# Nanobody edits against a Cohaesibacter HAD family hydrolase

Target, a HAD family hydrolase from Cohaesibacter (possibly one domain of it): MIKALIFDVDGILAETEEAHRRAFNDTFEFFHLDWYWSKETYHKLLRITGGKERMRAYQKAHPNGLRTLQDPEIRAIYKAKMRRYRDLLSEGLLSLRAGVKELIAHALHRGLRLAIATTAKRPHVEALCRSCWGQEADEIFEVVAACEDMGHKGAESNLYDLALDRLGLTAQECLAFEGSQSGIASAKAAGLAVYATPSLYCQQDDLSAADWVSDHIKPDHILAITTGKAGP

Starting nanobody, numbered sequentially along the chain: QVQLVESGGGLVQAGGSLRLSCGASGTIIRINLVGWYRQASGKQRELVASIFGSGSTKYADSVKGRFTISRDNAKNTVYLQMNSLKPEDTAVYYCKATRIRYRGNEDYWGQGTQVTVSS

Modelled complex:
């Protein structure tokens, strides 16, 4: 019997990468750059880890641009972009993906426990929760295992193991929600069943390791899974 | 009208103990999380302790080891046991119940109870 739901954040609860893309483009305009990252351009850049690294790679691939940014400028632009991202969230410009709000409300009503396991930084998780629920993350999710928790537990090696430990539950008592091949692999490595809902940028990922795949969260299906009334 | 009722505040000497209670009217509140907050004069309201329906608890660093939050489901009441009280614990203590809903969340606040710790 499932007793807890464990969520990744980016692309699962909300299309946070679209808010990041908007924040980048707004910031490029503020700094009078001739850069614009379309969804297609950003999709390619997402193969690169790190927002500053994405700017460096973009500049290298576009050598005929009006100017070449130096490292101090890249750092300043990235800092301004992160401020813009938080502003966009506080202004309510990012909403939860279909089914998320309904699932969380109904799960809590039924006494299911909620946790987050995410490579996102904790301030971003808090900003999302305040924007989308008007609540602190700790008011909705009894466990938040975030980027800052990586490495502090050393021996466990992934955030799903940490979430299970803090919940005091076995992997068989939990259901994970993921949206990418790498996220599914992390949840499966912790022994979790996985409900996969690929985000906008992960539509071409190999999701075959997941136990269920859907284009969005379907609360009735998930609640049936939690009671053992729905098979794969 | 749904109301939360705090009780148990008062004056106590440093090192002493108090037990605060937070009761909800009737059985119509589906409480996901109950938290105790405090507000010292001229300060922002801050979270002290919270308890989920599961029984999982969280504490502010300033009160860990001294305060214990607990829930009596039969009485629909949440308690804050405050031990080893310090003058800096002086504040109005508020109970907050949070109900997460599909259509907008509901926060219910009590009226507050004064806790004064003399040195």
């Amino acid at each position: 019997m499932i007793k807890a739901l464990i969520f990744d954040v980016d692309g699962i609860l909300a299309e946070t990468e679209e808010a990041h893309r908007r924040a980048f483009n707004d910031t490029f305009e503020f700094f009078h750059l001739d850069w614009y990252w379309s969804k297609e351009t950003y999709h390619k850049l997402l193969r690169i880890t790190g927002g500053k690294e994405r700017m460096r790679a973009y500049q290298k691939a576009h050598p005929n641009g009006l100017r070449t940014l130096q490292d101090p400028e890249i750092r300043a632009i990235y800092k301004a972009k992160m401020r813009r991202y938080r502003d966009l969230l506080s202004e309510g410009l990012l909403s939860l993906r279909a089914g998320v709000k309904e699932l969380i409300a109904h799960a809590l009503h039924r006494g299911l426990r909620l946790a987050i396991a995410t490579t996102a930084k904790r301030p971003h998780v808090e900003a999302l929760c305040r924007s989308c629920w008007g609540q602190e993350a700790d008011e909705i999710f009894e466990v938040v295992a975030a980027c800052e928790d990586m490495g502090h537990k050393g021996a466990e090696s992934n955030l799903y193991d940490l979430a299970l430990d803090r919940l005091g539950l076995t992997a068989q008592e939990c259901l994970a929600f993921e949206g990418s091949q790498s996220g599914i692999a992390s949840a499966k490595a912790a022994g979790l069943a996985v409900y996969a809902t690929p985000s906008l940028y992960c539509q071409q990922d190999d999701l075959s390791a997941a136990d269920w795949v859907s284009d969005h969260i379907k609360p009735d299906h998930i609640l049936a899974i939690t009671t053992g009334k729905a098979g794969p | 009208q749904v109301q939360l009722v705090e009780s148990g505040g008062g004056l106590v000497q440093a090192g002493g103990s108090l037990r605060l209670s937070c009761g909800a009217s009737g059985t119509i509140i589906r409480i996901n999380l109950v938290g105790w907050y405090r507000q010292a004069s001229g300060k922002q309201r801050e979270l002290v302790a919270s308890i989920f329906g599961s029984g999982s608890t969280k504490y502010a660093d300033s009160v860990k080891g001294r305060f214990t939050i607990s829930r009596d489901n039969a009485k629909n009441t949440v308690y804050l046991q405050m031990n080893s009280l310090k003058p800096e614990d002086t504040a109005v203590y508020y109970c907050k119940a949070t109900r997460i809903r599909y259509r907008g969340n509901e926060d219910y606040w009590g009226q507050g109870t004064q806790v004064t710790v003399s040195s």

All structures and binding effects were computed, not measured.

## Round 1: N32F/F52N/I100F/G104Y

N32F/F52N/I100F/G104Y was predicted to weaken binding greatly relative to the starting design, the first incumbent. N32 in CDR1 and I100 in CDR3 had rested against target L108, and F52 in CDR2 against target F141 and E142, while G104 had no consistent partner. The variant could not be placed reliably. Crowding near L108 or loss of the ring at 52 may have been responsible.

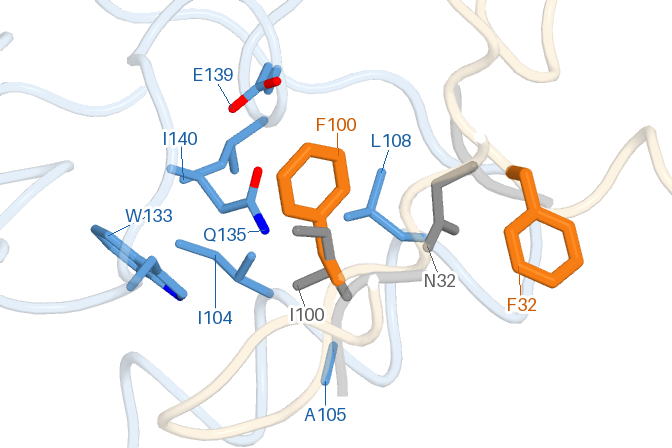
I100F and N32F overlaid on the incumbent's pose near target L108, Q135 and I140, with old side chains gray, new ones orange and target residues blue. Only one of the repeated predictions is pictured each time, with dashes for its possible hydrogen bonds; a bond that most other predictions lack is treated as absent in the text.

## Round 2: Y102S

The Y102S variant showed far poorer predicted binding. The CDR3 tyrosine had lain against K101 and E102 on a target helix, and with serine the model found no dependable arrangement. Serine probably offered too little surface to cover those long side chains.

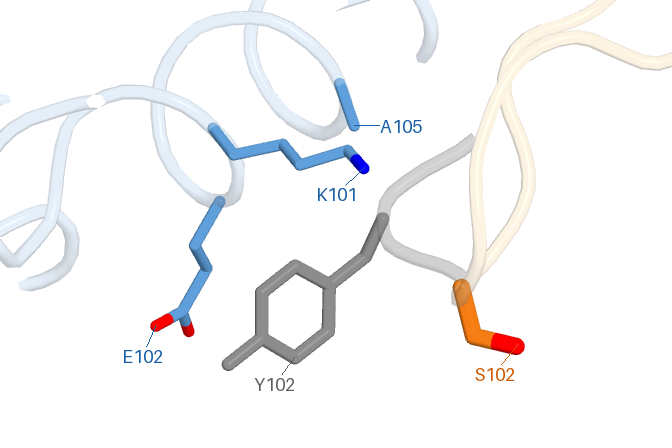
Y102S overlaid on the incumbent's pose, beside target K101, E102 and A105.

## Round 3: F52N/K58R

Predicted binding after F52N/K58R was sharply reduced. In CDR2, F52 had covered target F141 and E142, while K58 had formed a salt bridge with target D138 and a hydrogen bond to the E142 backbone. No credible complex emerged. Arginine kept the charge, making the small, polar asparagine the likelier culprit, though neither edit was tested alone.

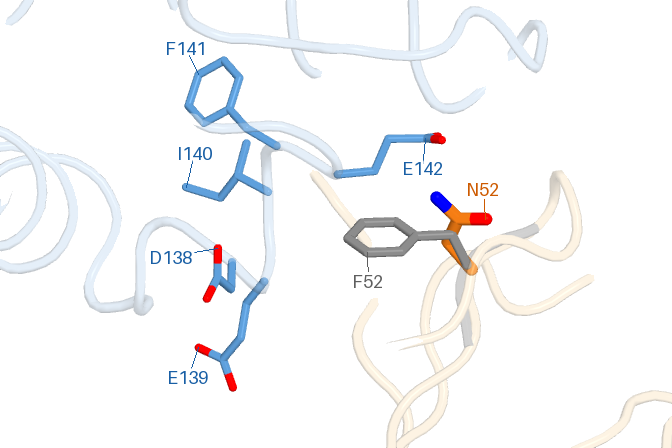
F52N overlaid on the incumbent's pose, beside target F141 and E142.

## Round 4: R30Q/N32G/L33A/F52W

Variant R30Q/N32G/L33A/F52W suffered a large loss in predicted affinity. In CDR1, R30 had only grazed target H109, but N32 and L33 had leaned on target L108 and E139. The variant's placement was uncertain. Trimming those two side chains may have removed support, and tryptophan may have been too large for the site of F52 beside target F141.

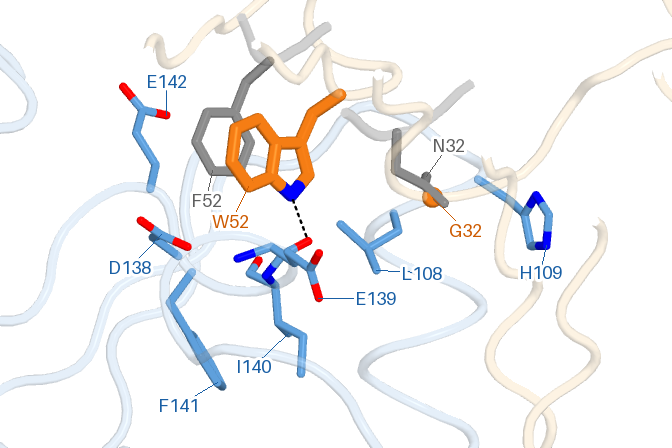
F52W and N32G near target L108, F141 and E142.

## Round 5: N32H

N32H was predicted to strengthen binding, and the variant became the incumbent. Histidine kept the contact with target L108 and added a hydrogen bond to the backbone of target E139. Its flat, polar ring plausibly suited a spot where a hydrophobic side chain lay beside exposed backbone. The gain came even though binder K58 lost its salt bridge to D138 and its packing against E142.

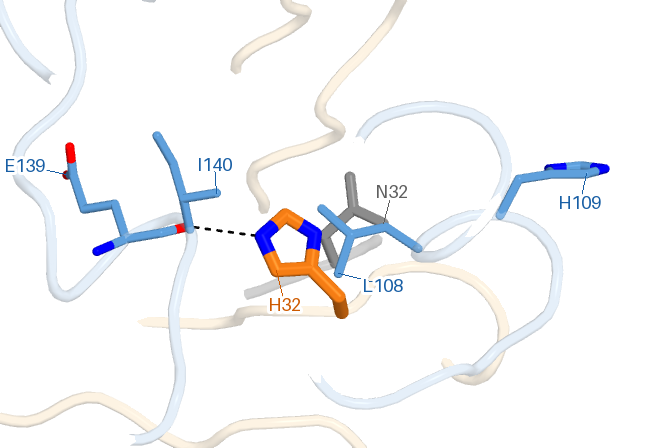
N32H among target L108, H109, E139 and I140.

## Round 6: K96E/R101K

The K96E/R101K variant showed much poorer computed binding and could not be positioned with confidence. In CDR3, K96 had formed a salt bridge with target E139, whereas R101 had merely brushed target K101 and A105. Putting a negative charge opposite E139 probably mattered more than the conservative exchange at 101.

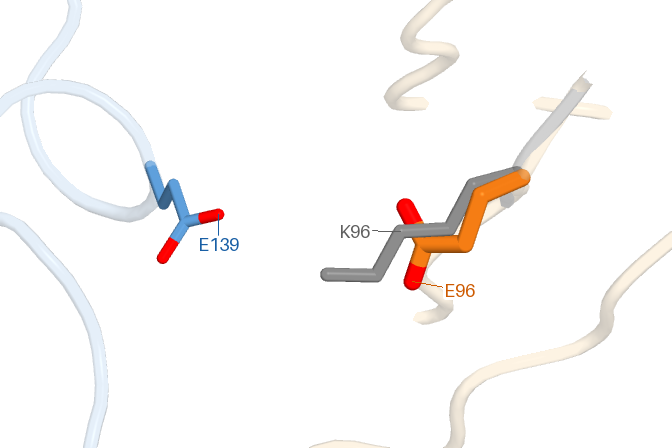
K96E overlaid on the incumbent's pose, opposite target E139.

## Round 7: I31F/G53R/S56L/Y102T

Predicted binding after I31F/G53R/S56L/Y102T was improved, and all four edits were carried forward. In CDR2, R53 hydrogen-bonded to the backbone of target L108, where glycine had made no lasting contact, and L56 settled against target E142, which serine had hardly reached. Binder K58 regained its salt bridge to D138. Position 31 had no stable partner before or after.

T102 kept the contact with target E102 but gave up K101, so a ring was not essential here. Threonine's extra methyl group may have supplied what serine lacked in round 2, or the other edits may have compensated.

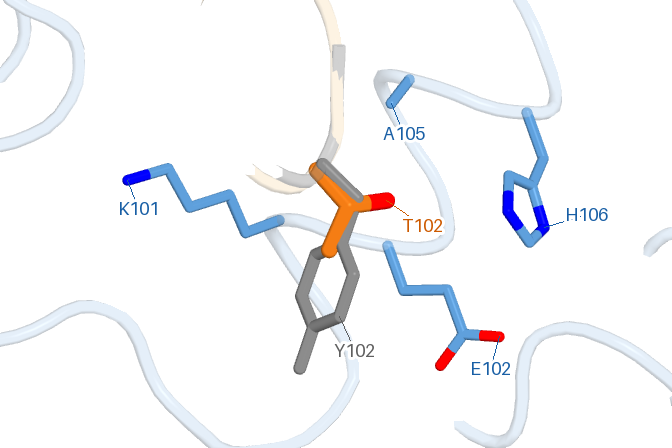
Y102T beside target K101, E102, A105 and H106.

## Round 8: T98V/D107N

Variant T98V/D107N brought a gain in predicted affinity and became the incumbent. In CDR3, N107 kept the aspartate's hydrogen bond to target Q135, and V98 lightly touched target E139 as well as Q135. Binder H32 now lay against target I140 and bonded to its backbone, while L33 eased away from E139. Removing a negative charge near an acidic patch may have helped, but the pair was not separated.

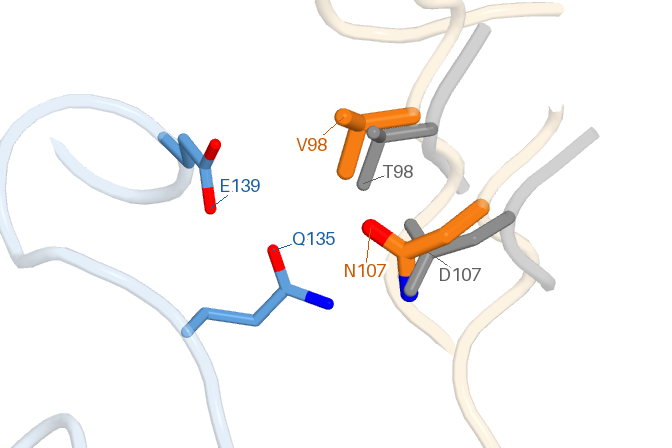
D107N and T98V near target Q135 and E139.

## Round 9: S54E/L56Y

S54E/L56Y was predicted to weaken binding severely, leaving no trustworthy pose. S54 had sat against R113 on a target strand and hydrogen-bonded to target E142, which L56 also touched. Glutamate might have paired with R113, but it would also have brought a like charge close to E142. Tyrosine's bulk could have added strain.

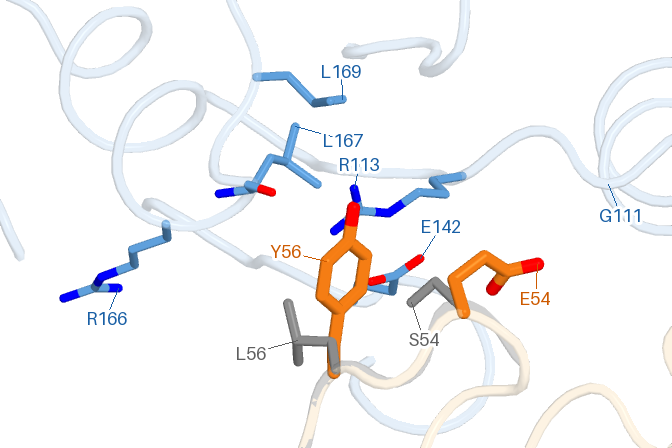
S54E and L56Y overlaid on the incumbent's pose, near target R113, E142 and R166.

## Round 10: H32L/N107Y

The H32L/N107Y variant showed far poorer predicted binding, and its position on the target was unresolved. Leucine could not reproduce the histidine's hydrogen bond to the target I140 backbone, and tyrosine was probably ill shaped to replace the bond from N107 to target Q135.

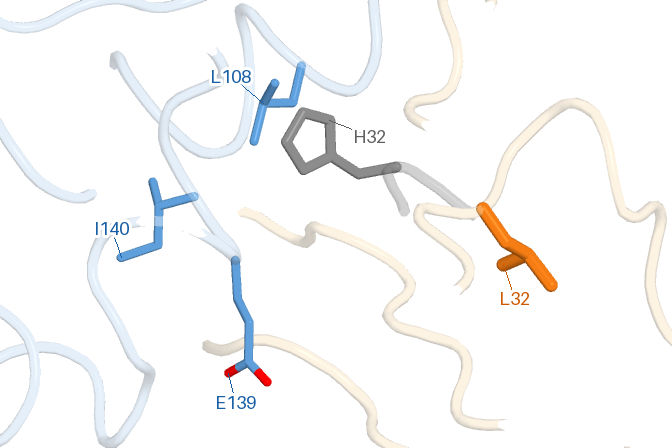
H32L overlaid on the incumbent's pose, beside target L108, E139 and I140.

## Round 11: H32N/R99S

Predicted binding after H32N/R99S was essentially unchanged, so the incumbent stayed. Asparagine still touched target L108 and bonded to the backbone of E139 instead of I140. Serine in CDR3 gave up the arginine's faint contact with target H109, and binder V98 moved against E139. Given round 5, a backbone hydrogen bond from position 32 may have mattered more than the ring itself.

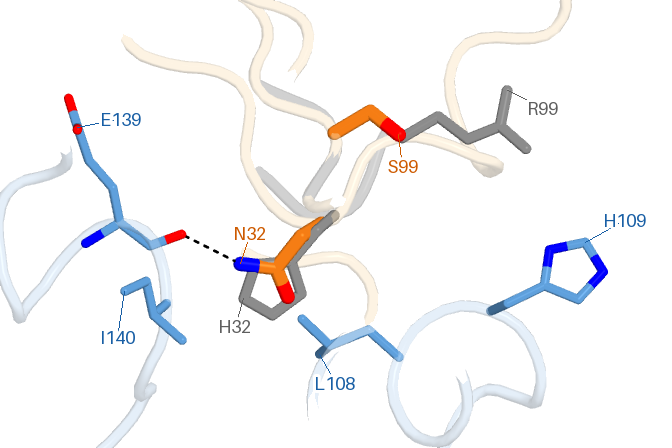
H32N and R99S near target L108, H109, E139 and I140.

## Round 12: L56E/K96I/I100L/N107M

Variant L56E/K96I/I100L/N107M took a large loss in computed affinity and yielded no convincing complex. The edits put an acid beside target E142, removed the lysine that paired with target E139, reshaped the side chain on target L108 and Q135, and took away the amide bonded to Q135. Any of these could have contributed.

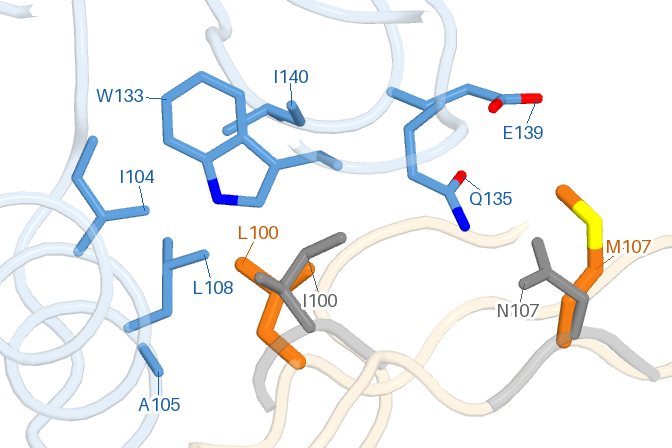
I100L and N107M overlaid on the incumbent's pose, near target L108, W133 and Q135.

## Round 13: S54R/L56I/N105G/N107S

S54R/L56I/N105G/N107S was predicted to weaken binding. R54 reached the backbone of target G111, abandoning the serine's contacts with R113 and E142, although I56 touched both. G105 in CDR3 kept a hydrogen bond to target W133, backbone to backbone, but S107 barely reached target Q135. Binder K58 lost its salt bridge, and I100 shifted from target Q135 toward A105. The lost polar contacts probably outweighed the new ones.

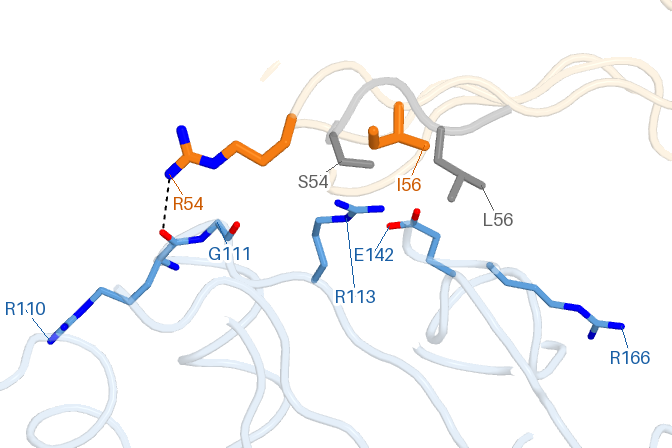
S54R and L56I near target G111, R113 and E142.

## Round 14: L33R/N107R

The L33R/N107R variant showed about the same predicted binding and was not kept. Where leucine had only skimmed target D138 and E139, R33 formed salt bridges with both and bonded to the D138 backbone. R107 traded the bond to target Q135 for one to the G134 backbone. However, binder K58 lost D138 and T102 lost target E102, which suggested that contacts had been exchanged with no net benefit.

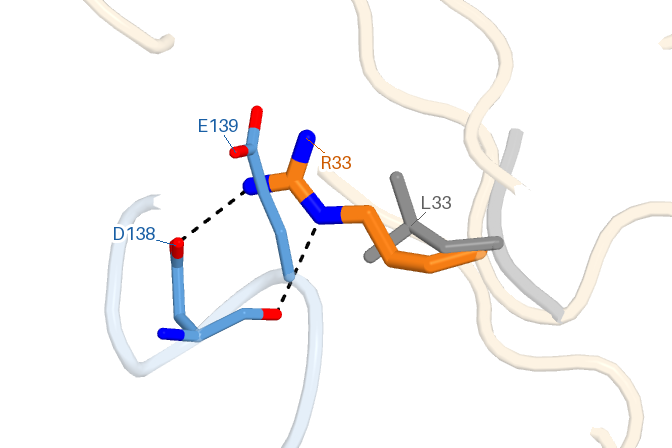
L33R facing target D138 and E139.

## Round 15: F52I/R53K/R99N/I100F

Predicted binding after F52I/R53K/R99N/I100F was greatly reduced, with no reliable placement. The edits removed the ring beside target F141, shortened the side chain bonded to the target L108 backbone and enlarged the one resting on L108 and Q135. R99 had been marginal at target H109, so the other three edits were the likelier causes.

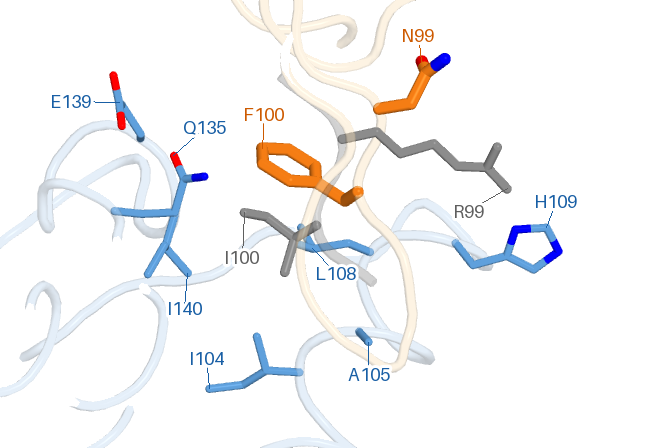
I100F and R99N overlaid on the incumbent's pose, near target L108, H109 and Q135.

## What the predictions favored

The best design was the round 8 variant, carrying I31F/N32H/G53R/S56L/T98V/Y102T/D107N. Its predicted binding was far better than that of the start, and its interface was modelled with confidence.

Final sequence: QVQLVESGGGLVQAGGSLRLSCGASGTIIRFHLVGWYRQASGKQRELVASIFRSGLTKYADSVKGRFTISRDNAKNTVYLQMNSLKPEDTAVYYCKAVRIRTRGNENYWGQGTQVTVSS

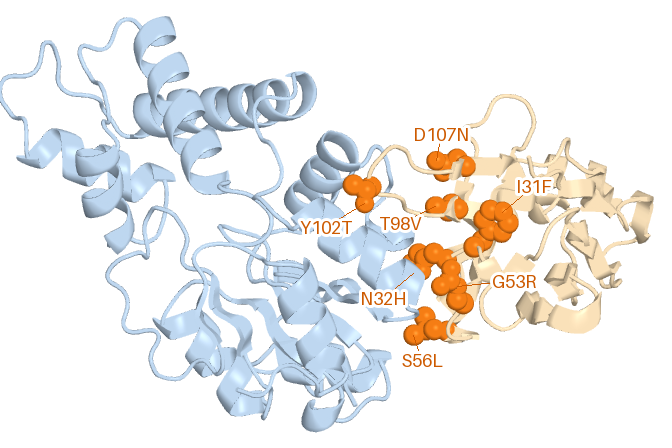
The final complex, with the target pale blue, the binder pale orange and side chains that differ from the start as orange spheres.

The predictions favored positive charges and hydrogen-bond donors facing the target's acidic residues. Binder K96 and framework Y37 engaged E139, K58 engaged D138 and the E142 backbone, and the small S54 bonded to E142.

Nonpolar contact came from binder F52 on target F141, I100 on L108 and L56 along E142. Every variant that replaced F52, K96 or I100 had far poorer predicted binding, though always with other edits present.

Binder position 32 suited a polar side chain, histidine or asparagine, able to touch target L108 while bonding to nearby backbone. R53 and N105 also bonded to target backbone, at L108 and W133. Asparagine at 107 held target Q135, and threonine at 102 was enough to touch E102.

The predictions argued against acids at binder positions 54, 56 and 96, purely hydrophobic residues at 32, and serine at 102, although only the last was tested alone. Extra salt bridges brought no predicted gain when existing contacts were lost alongside them.